Engineer: The site on this DUF3108 domain-containing protein from Psychrosphaera combines a hydrophobic patch, spread over helix and strands, with charged residues around its rim. How does a nanobody cover the one while accommodating the other?

The target is: MQANTYDPLLVFEILRLNLSSKNFDTSYQVYDDAKIKDYLFVNEGTEVISTNVSEPECVKVTRVRKNSTRKTTFWFSEKYNFVPVKVLQKKDGDEVATMIIDSIELK

The starting nanobody, numbered sequentially along the chain like the target, is: EVQLVESGGGLVQAGGSLRLSCVASGITFSLFFMAWYRQPPGNERDWVATIFGGLTAYADSVKGRFTVSRDNAKNTLYLQMNSLEPEDTATYYCWDVLREIWGQGTLVTVSS

This is the structural model for those sequences.
């Protein structure tokens, strides 16, 4: 790996760790599919997510692409050490996938 | 290019078991943040299970019956499905959350 270039799976962990240190970088260089790509993230602030057992305050972070309508939004819960508790993927404004990591395990 | 290929589906009697595989091809990476979804006939795609680092999570309808796991040396995600019910009939998909790619699915049919 070149300096300051991340594996795609590691970039998510680095983003999570930066959020826990109250840091936020908007762009990461990632070696993905044999190419170096820029992954762009937008911090959309905080939002309370309702679950069966709690209403954790989360940092809402969206991955955006310059030449695509695909967006993936992650809700990182400080209560749960910035584990993403919700993920929403959209394309052309339509939901493609939604995941809420089990509300029972949000302890 | 990275592709996900599911396999292991088929016809099984209620109460039976199946193990689904999702093989990632192309670039060899750790399967850090992966999920299983299913689409019952005529319905929308529903979340089944997630693996995130060392953590796992399950939809209430499968908790205790299904187990998600991975083998990073083989770039393979697994879904062990036990005590199958007719309501588990669906096409099962794997999803690489960070790479935002889906497999093409494997059909599971549970007969009563």
């Amino acid at each position: 790996m070149q300096a300051n270039t991340y594996d795609p799976l590691l970039v998510f962990e680095i983003l999570r760790l930066n959020l826990s240190s109250k840091n936020f970088d908007t762009s990461y260089q990632v070696y993905d599919d044999a190419k170096i790509k820029d992954y762009l993230f937008v911090n959309e602030g905080t939002e309370v997510i309702s679950t069966n057992v709690s209403e954790p305050e989360c940092v809402k972070v969206t991955r955006v692409r310059k030449n695509s309508t695909r967006k993936t939004t992650f809700w990182f819960s400080e209560k749960y050490n910035f584990v993403p508790v919700k993920v929403l993927q959209k394309k052309d404004g339509d939901e493609v996938a939604t995941m809420i990591i089990d509300s029972i395990e949000l302890k | 290019e990275v592709q996900l290929v599911e396999s292991g589906g088929g016809l099984v009697q209620a109460g039976g078991s199946l193990r689904l595989s999702c093989v990632a091809s192309g670039i060899t990476f750790s399967l850090f943040f992966m999920a299983w979804y299913r689409q019952p006939p005529g319905n929308e795609r529903d979340w089944v299970a997630t693996i995130f680092g060392g953590l796992t999570a399950y939809a209430d309808s499968v908790k205790g019956r299904f187990t998600v796991s991975r083998d990073n040396a083989k770039n393979t995600l697994y879904l062990q499905m036990n005590s199958l019910e007719p309501e588990d009939t669906a096409t099962y998909y794997c999803w690489d959350v960070l790479r935002e790619i889906w497999g093409q699915g494997t059909l599971v049919t549970v007969s009563s």

Analyst: All structures and binding outcomes here are computed, not measured. Initially, binder F33, F52 and L98 gather around target F12, binder W95 lies against the strands, and binder E100 pairs with target arginines. Each step makes replacements in the reference, the best binder so far.

Engineer: What does F29→L do in CDR1?

Analyst: It is predicted to be neutral, and the reference stays. Phenylalanine rests against target D7, P8 and L9, while leucine only grazes D7, suggesting that this packing contributes little.

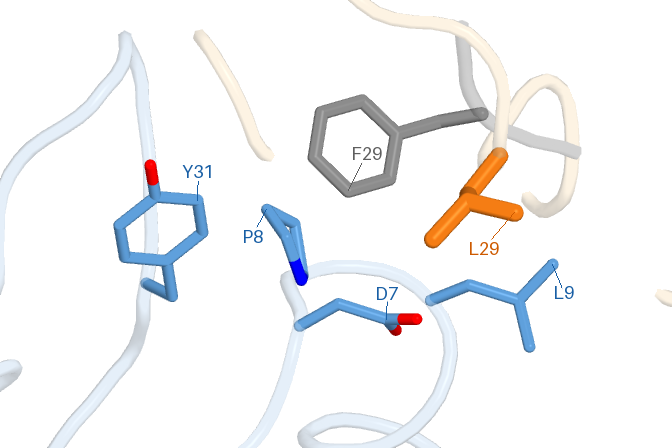
F29→L beside target D7, P8 and L9, with the old side chain gray, the new one orange and target residues blue. In every panel, a dashed line is a polar contact in that particular model; a bond that most other predictions lack is treated as absent in the text.

Engineer: And F29→L/F33→R/L98→F?

Analyst: That is predicted to bind far worse, with no reliable placement on the target. Binder F33 normally sits among target F12, F74, P84, V87 and M99, and binder L98 against the helix. Burying arginine in nonpolar surroundings is a plausible cause, but the step does not separate it from L98→F.

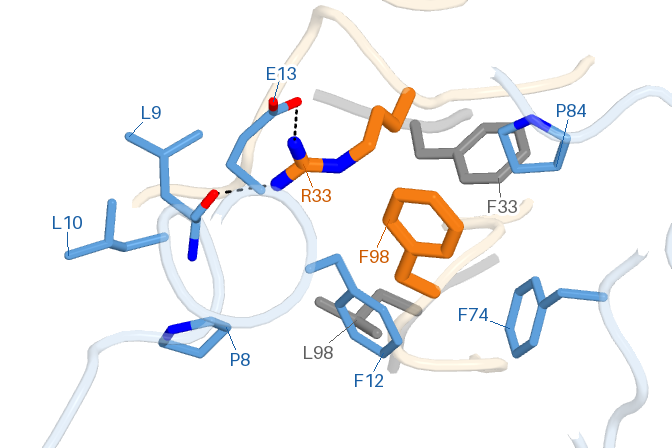
L98→F and F33→R near target P8, L9, F12, F74 and P84.

Engineer: What about V97→Y in CDR3?

Analyst: It underperforms in silico. Valine only brushes target F74, V87 and M99, and the tyrosine variant has no dependable pose. Light contact may not mean room for a ring.

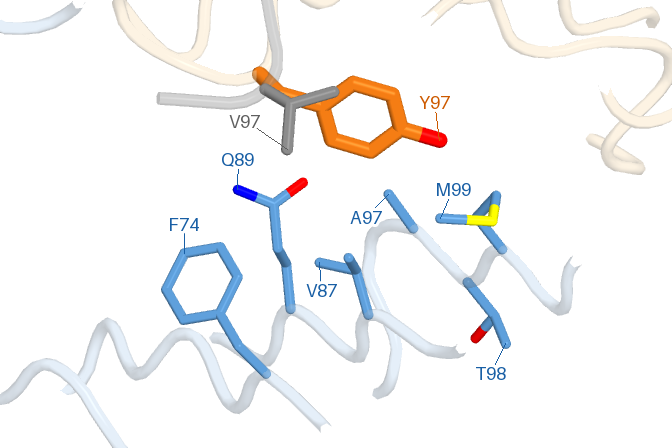
V97→Y near target F74, V87 and M99.

Engineer: How does F32→M/L55→F/E100→M fare?

Analyst: The modelled interface deteriorates, and its geometry becomes uncertain. In the reference, binder F32 contacts target L9 and E13, binder L55 contacts target V83, and binder E100 forms salt bridges with target R63 and R65. Methionine cannot form those bridges, though any of the replacements could contribute.

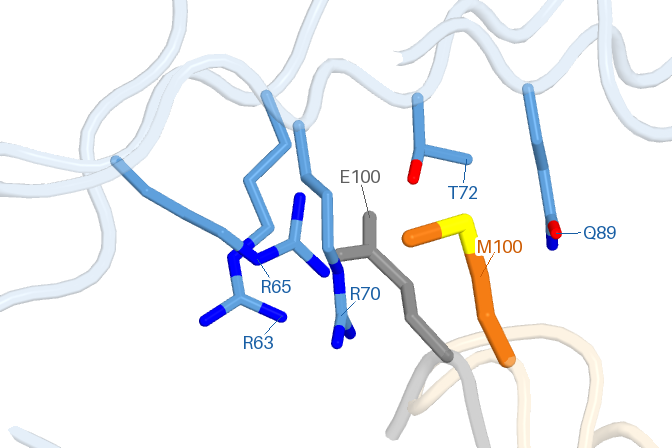
E100→M near target R63, R65, R70 and T72.

Engineer: What happens with F52→N in CDR2?

Analyst: It is predicted to be deleterious. The ring lies against target F12, R16, V83 and P84, whereas the asparagine variant cannot be positioned reliably. A small polar amide probably covers this largely nonpolar surface poorly.

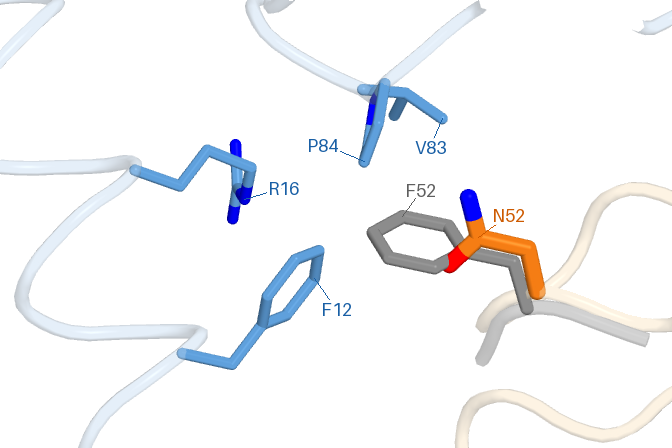
F52→N near target F12, R16, V83 and P84.

Engineer: And F32→Y in CDR1?

Analyst: It outperforms the reference in silico and takes its place. Tyrosine retains the packing against target L9 and E13 and adds a hydrogen bond to E13. A ring with a polar tip seems suited to this boundary between hydrophobic and charged surface. Elsewhere, binder V2 gains a backbone hydrogen bond to target D33.

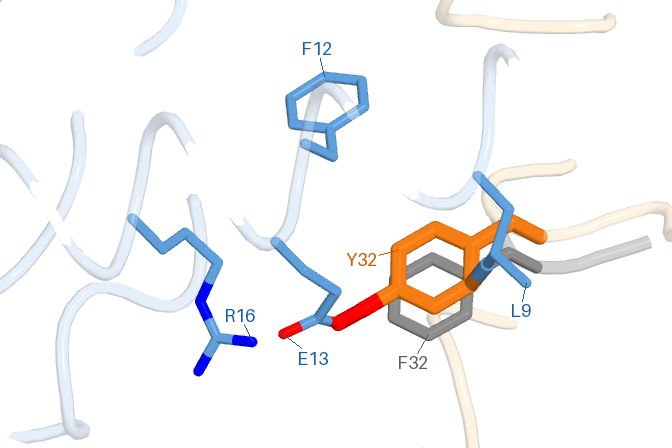
F32→Y near target L9, F12, E13 and R16.

Engineer: What does Y32→R do at the same position?

Analyst: Predicted binding is far worse, and no trustworthy pose emerges. Arginine could in principle pair with target E13, but it gives up the ring against target L9 and brings positive charge near target R16. Either might outweigh the attraction.

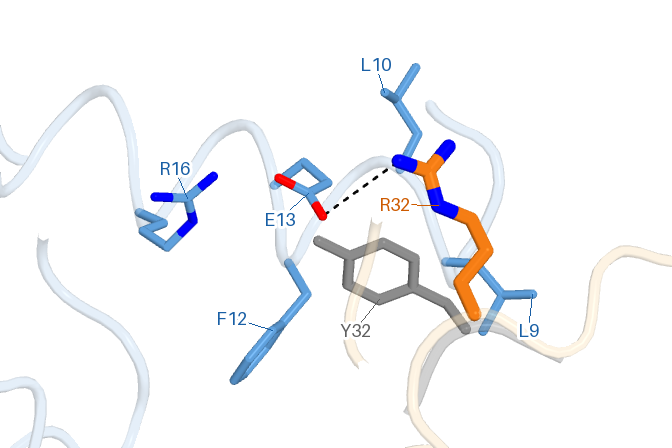
Y32→R near target L9, E13 and R16.

Engineer: How about E100→Y in CDR3?

Analyst: This variant underperforms in silico, with its placement unresolved. Glutamate bridges to target R63 and R65 and hydrogen-bonds to target T72. An uncharged ring presumably cannot substitute for a carboxylate among these arginines.

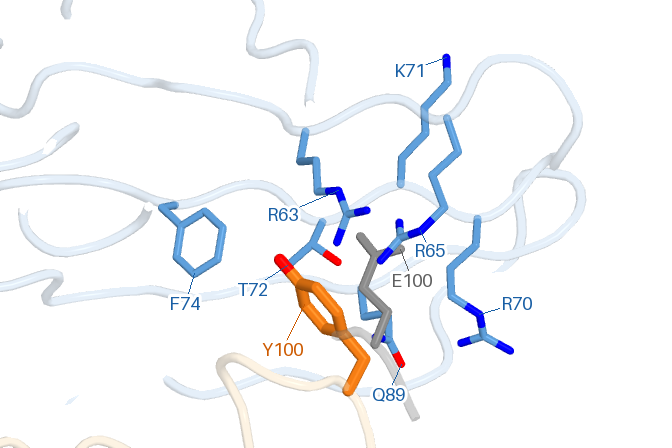
E100→Y near target R63, R65, R70 and T72.

Engineer: And L55→S in CDR2?

Analyst: It is predicted to bind worse. Leucine leans on target V83 and L106, while serine just reaches target K107. Binder Y32 gains a hydrogen bond to target R16, which apparently does not make up for the lost hydrophobic contact.

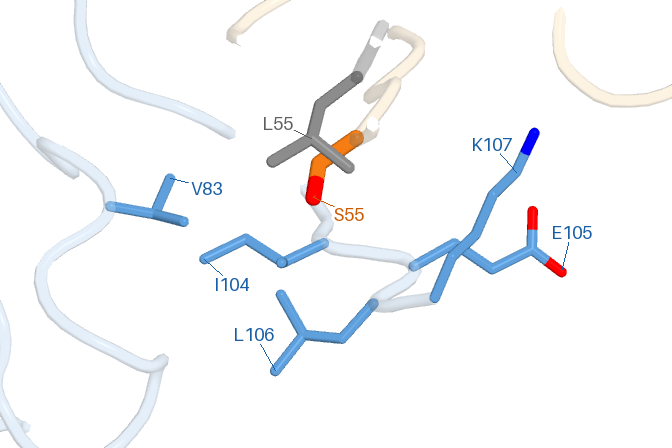
L55→S near target V83, L106 and K107.

Engineer: What comes of F52→W?

Analyst: The modelled interface deteriorates, leaving no reliable pose. Tryptophan is aromatic too, but its larger ring system may not fit where phenylalanine meets target F12, V83 and P84.

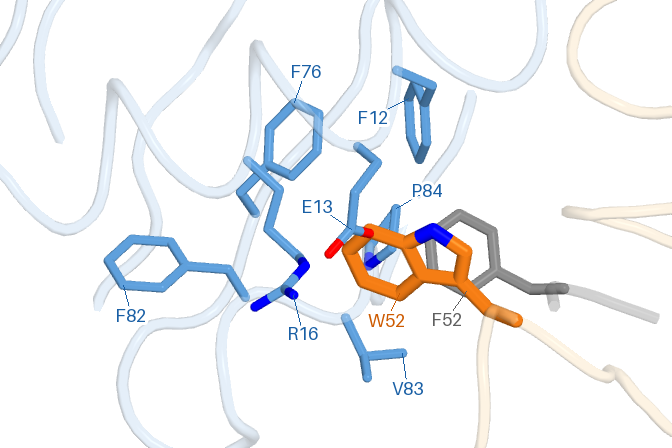
F52→W near target F12, R16, V83 and P84.

Engineer: And I27→Y/Y32→F/T56→R?

Analyst: Together they are predicted to be deleterious. Binder position 27 loses its faint touch on target D33, and position 56 stays marginal. Binder F32 still meets target L9 and E13, but without the hydrogen bond. That agrees with the earlier gain from tyrosine, although the other replacements may share the blame.

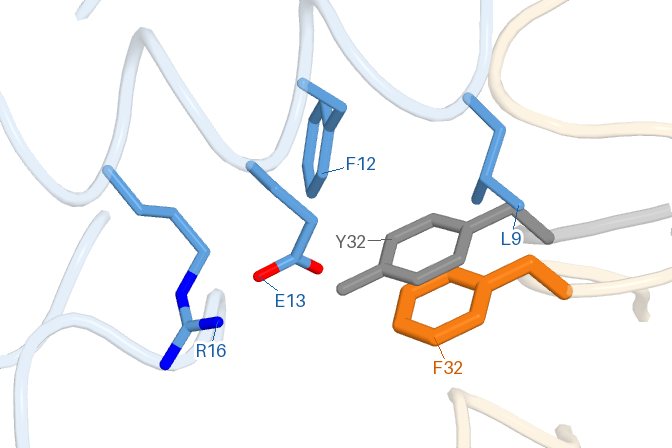
Y32→F near target L9, F12, E13 and R16.

Engineer: What does S30→P/R99→Y/E100→D give?

Analyst: The modelled interface improves, and all three enter the reference. Binder P30 makes no lasting contact, where serine skimmed target L9. Binder Y99 keeps the contact with target P8 and rests against target D32, giving up arginine's salt bridge to it. The shorter D100 keeps its negative charge, bridging to target R65 and R70 instead of R63 and R65, and hydrogen-bonding to target Q89 instead of T72. Binder F33 and W95 also gain contacts with target I101 and M99, respectively. No single replacement can be credited.

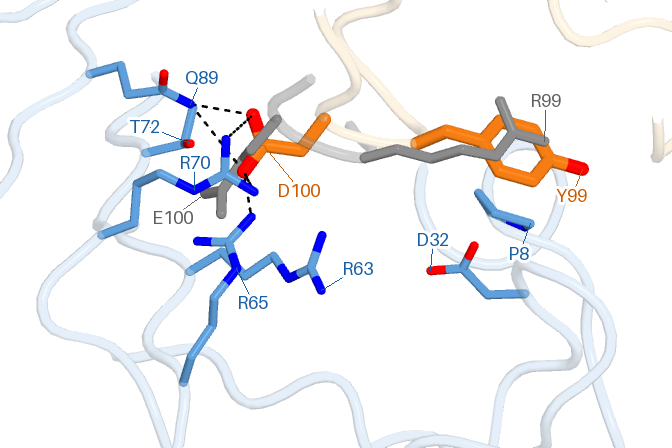
E100→D and R99→Y near target P8, D32, R65, R70 and Q89.

Engineer: How does F52→M compare with that reference?

Analyst: It is predicted to bind worse. Methionine meets the same target residues as phenylalanine, F12, V83 and P84, and binder Y32 gains contact with target F12. The contacts do not explain the decline.

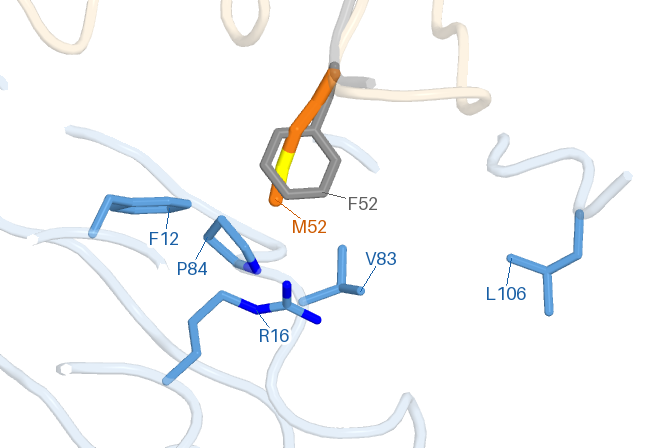
F52→M near target F12, V83 and P84.

Engineer: And F52→M/L55→M/D100→S?

Analyst: It underperforms by a wide margin in silico, with no credible pose. Beyond the already unfavorable F52→M, it changes the leucine now lying against target I104 and L106 and removes the charge facing target R65 and R70. The lost charge may deepen the decline, but it is not isolated here.

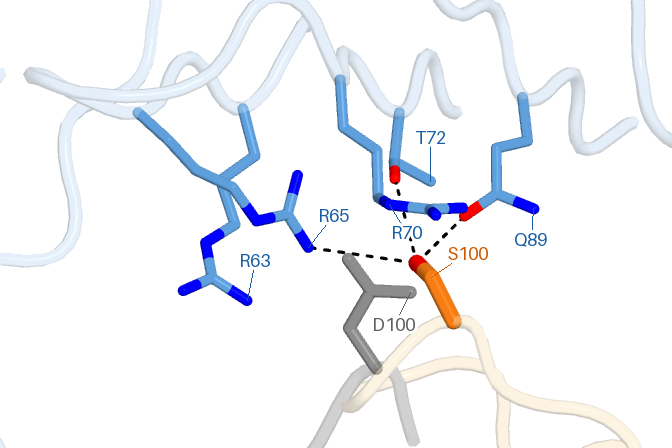
D100→S near target R63, R65, R70 and Q89.

Engineer: What about D100→Y alone?

Analyst: The modelled interface deteriorates sharply, and the binder's position is uncertain. Aspartate bridges to target R65 and R70 and hydrogen-bonds to target Q89. As with E100→Y, a bulky neutral side chain seems a poor exchange for an acid.

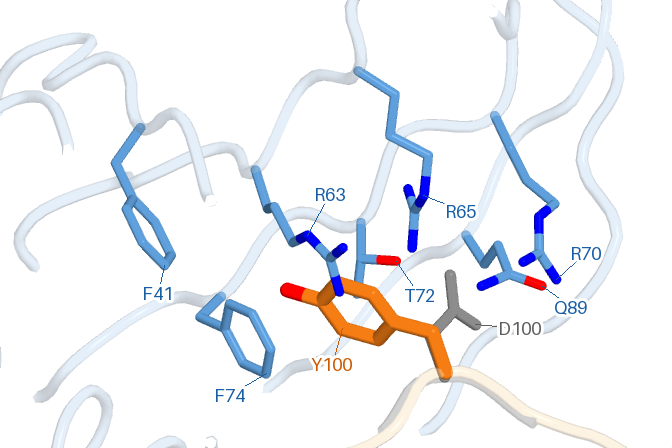
D100→Y laid onto the earlier design's pose, near target R63, R65, R70 and Q89.

Engineer: And D100→R?

Analyst: It is predicted to be strongly deleterious, again without a dependable pose. It puts positive charge where aspartate paired with target R65 and R70, so repulsion is the likely explanation.

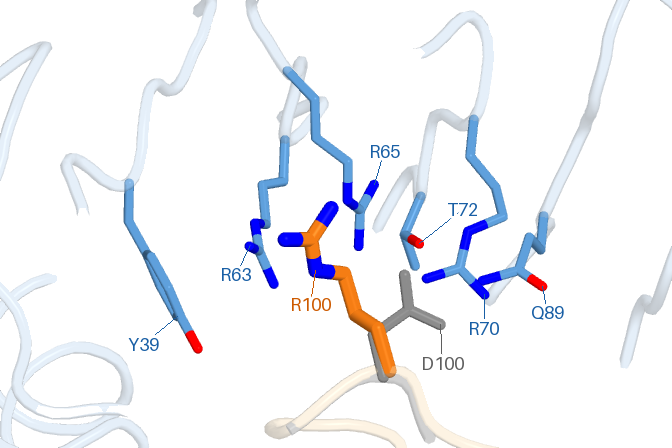
D100→R laid onto the earlier design's pose, near target R63, R65 and R70.

Engineer: What does F52→L do?

Analyst: It is predicted to bind better and becomes the reference. Leucine holds on to target F12 and P84 but no longer reaches V83, and binder L55 loses contact with target L106. Binder Y32 gains contact with target F12, but it also does so with F52→M, so that alone cannot explain the gain. Perhaps a compact, branched hydrophobe fits better than a ring or a flexible methionine.

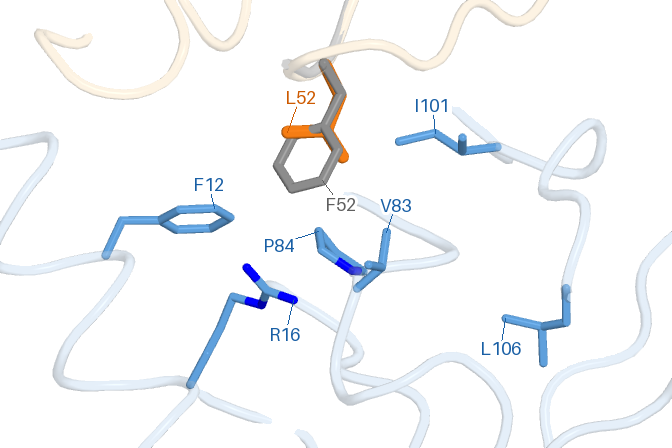
F52→L near target F12, R16, V83 and P84.

Engineer: Which design comes out best overall?

Analyst: That one, carrying S30→P/F32→Y/F52→L/R99→Y/E100→D. It is predicted to bind far better than the start, with a confidently modelled interface.

Its sequence is: EVQLVESGGGLVQAGGSLRLSCVASGITFPLYFMAWYRQPPGNERDWVATILGGLTAYADSVKGRFTVSRDNAKNTLYLQMNSLEPEDTATYYCWDVLYDIWGQGTLVTVSS

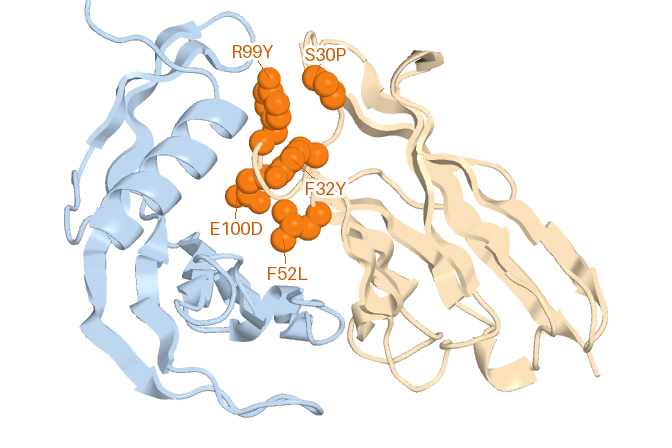
The whole final complex, with the target pale blue, the binder pale orange and side chains that differ from the start as orange spheres.

Engineer: So what does this target want from a binder?

Analyst: The predictions favor a hydrophobic center, with binder F33, L52 and L98 around target F12, and binder W95 and V97 against the strands. At binder position 52, leucine does best, ahead of phenylalanine, while asparagine, methionine and tryptophan fall short. At 55, leucine is favored over serine, and 29 tolerates either leucine or phenylalanine.

At the rim, they favor tyrosine at binder position 32, although the final model shows it against target L9 and F12 without the hydrogen bond to E13. They also favor an acid at binder position 100, where aspartate ends up paired with target R65 and hydrogen-bonded to target Q89. Binder P30 and Y99 are supported only in combination with that aspartate.

The predictions argue against removing or reversing the charge at binder position 100, placing arginine at 32 or possibly 33, and adding bulk at 52 or 97.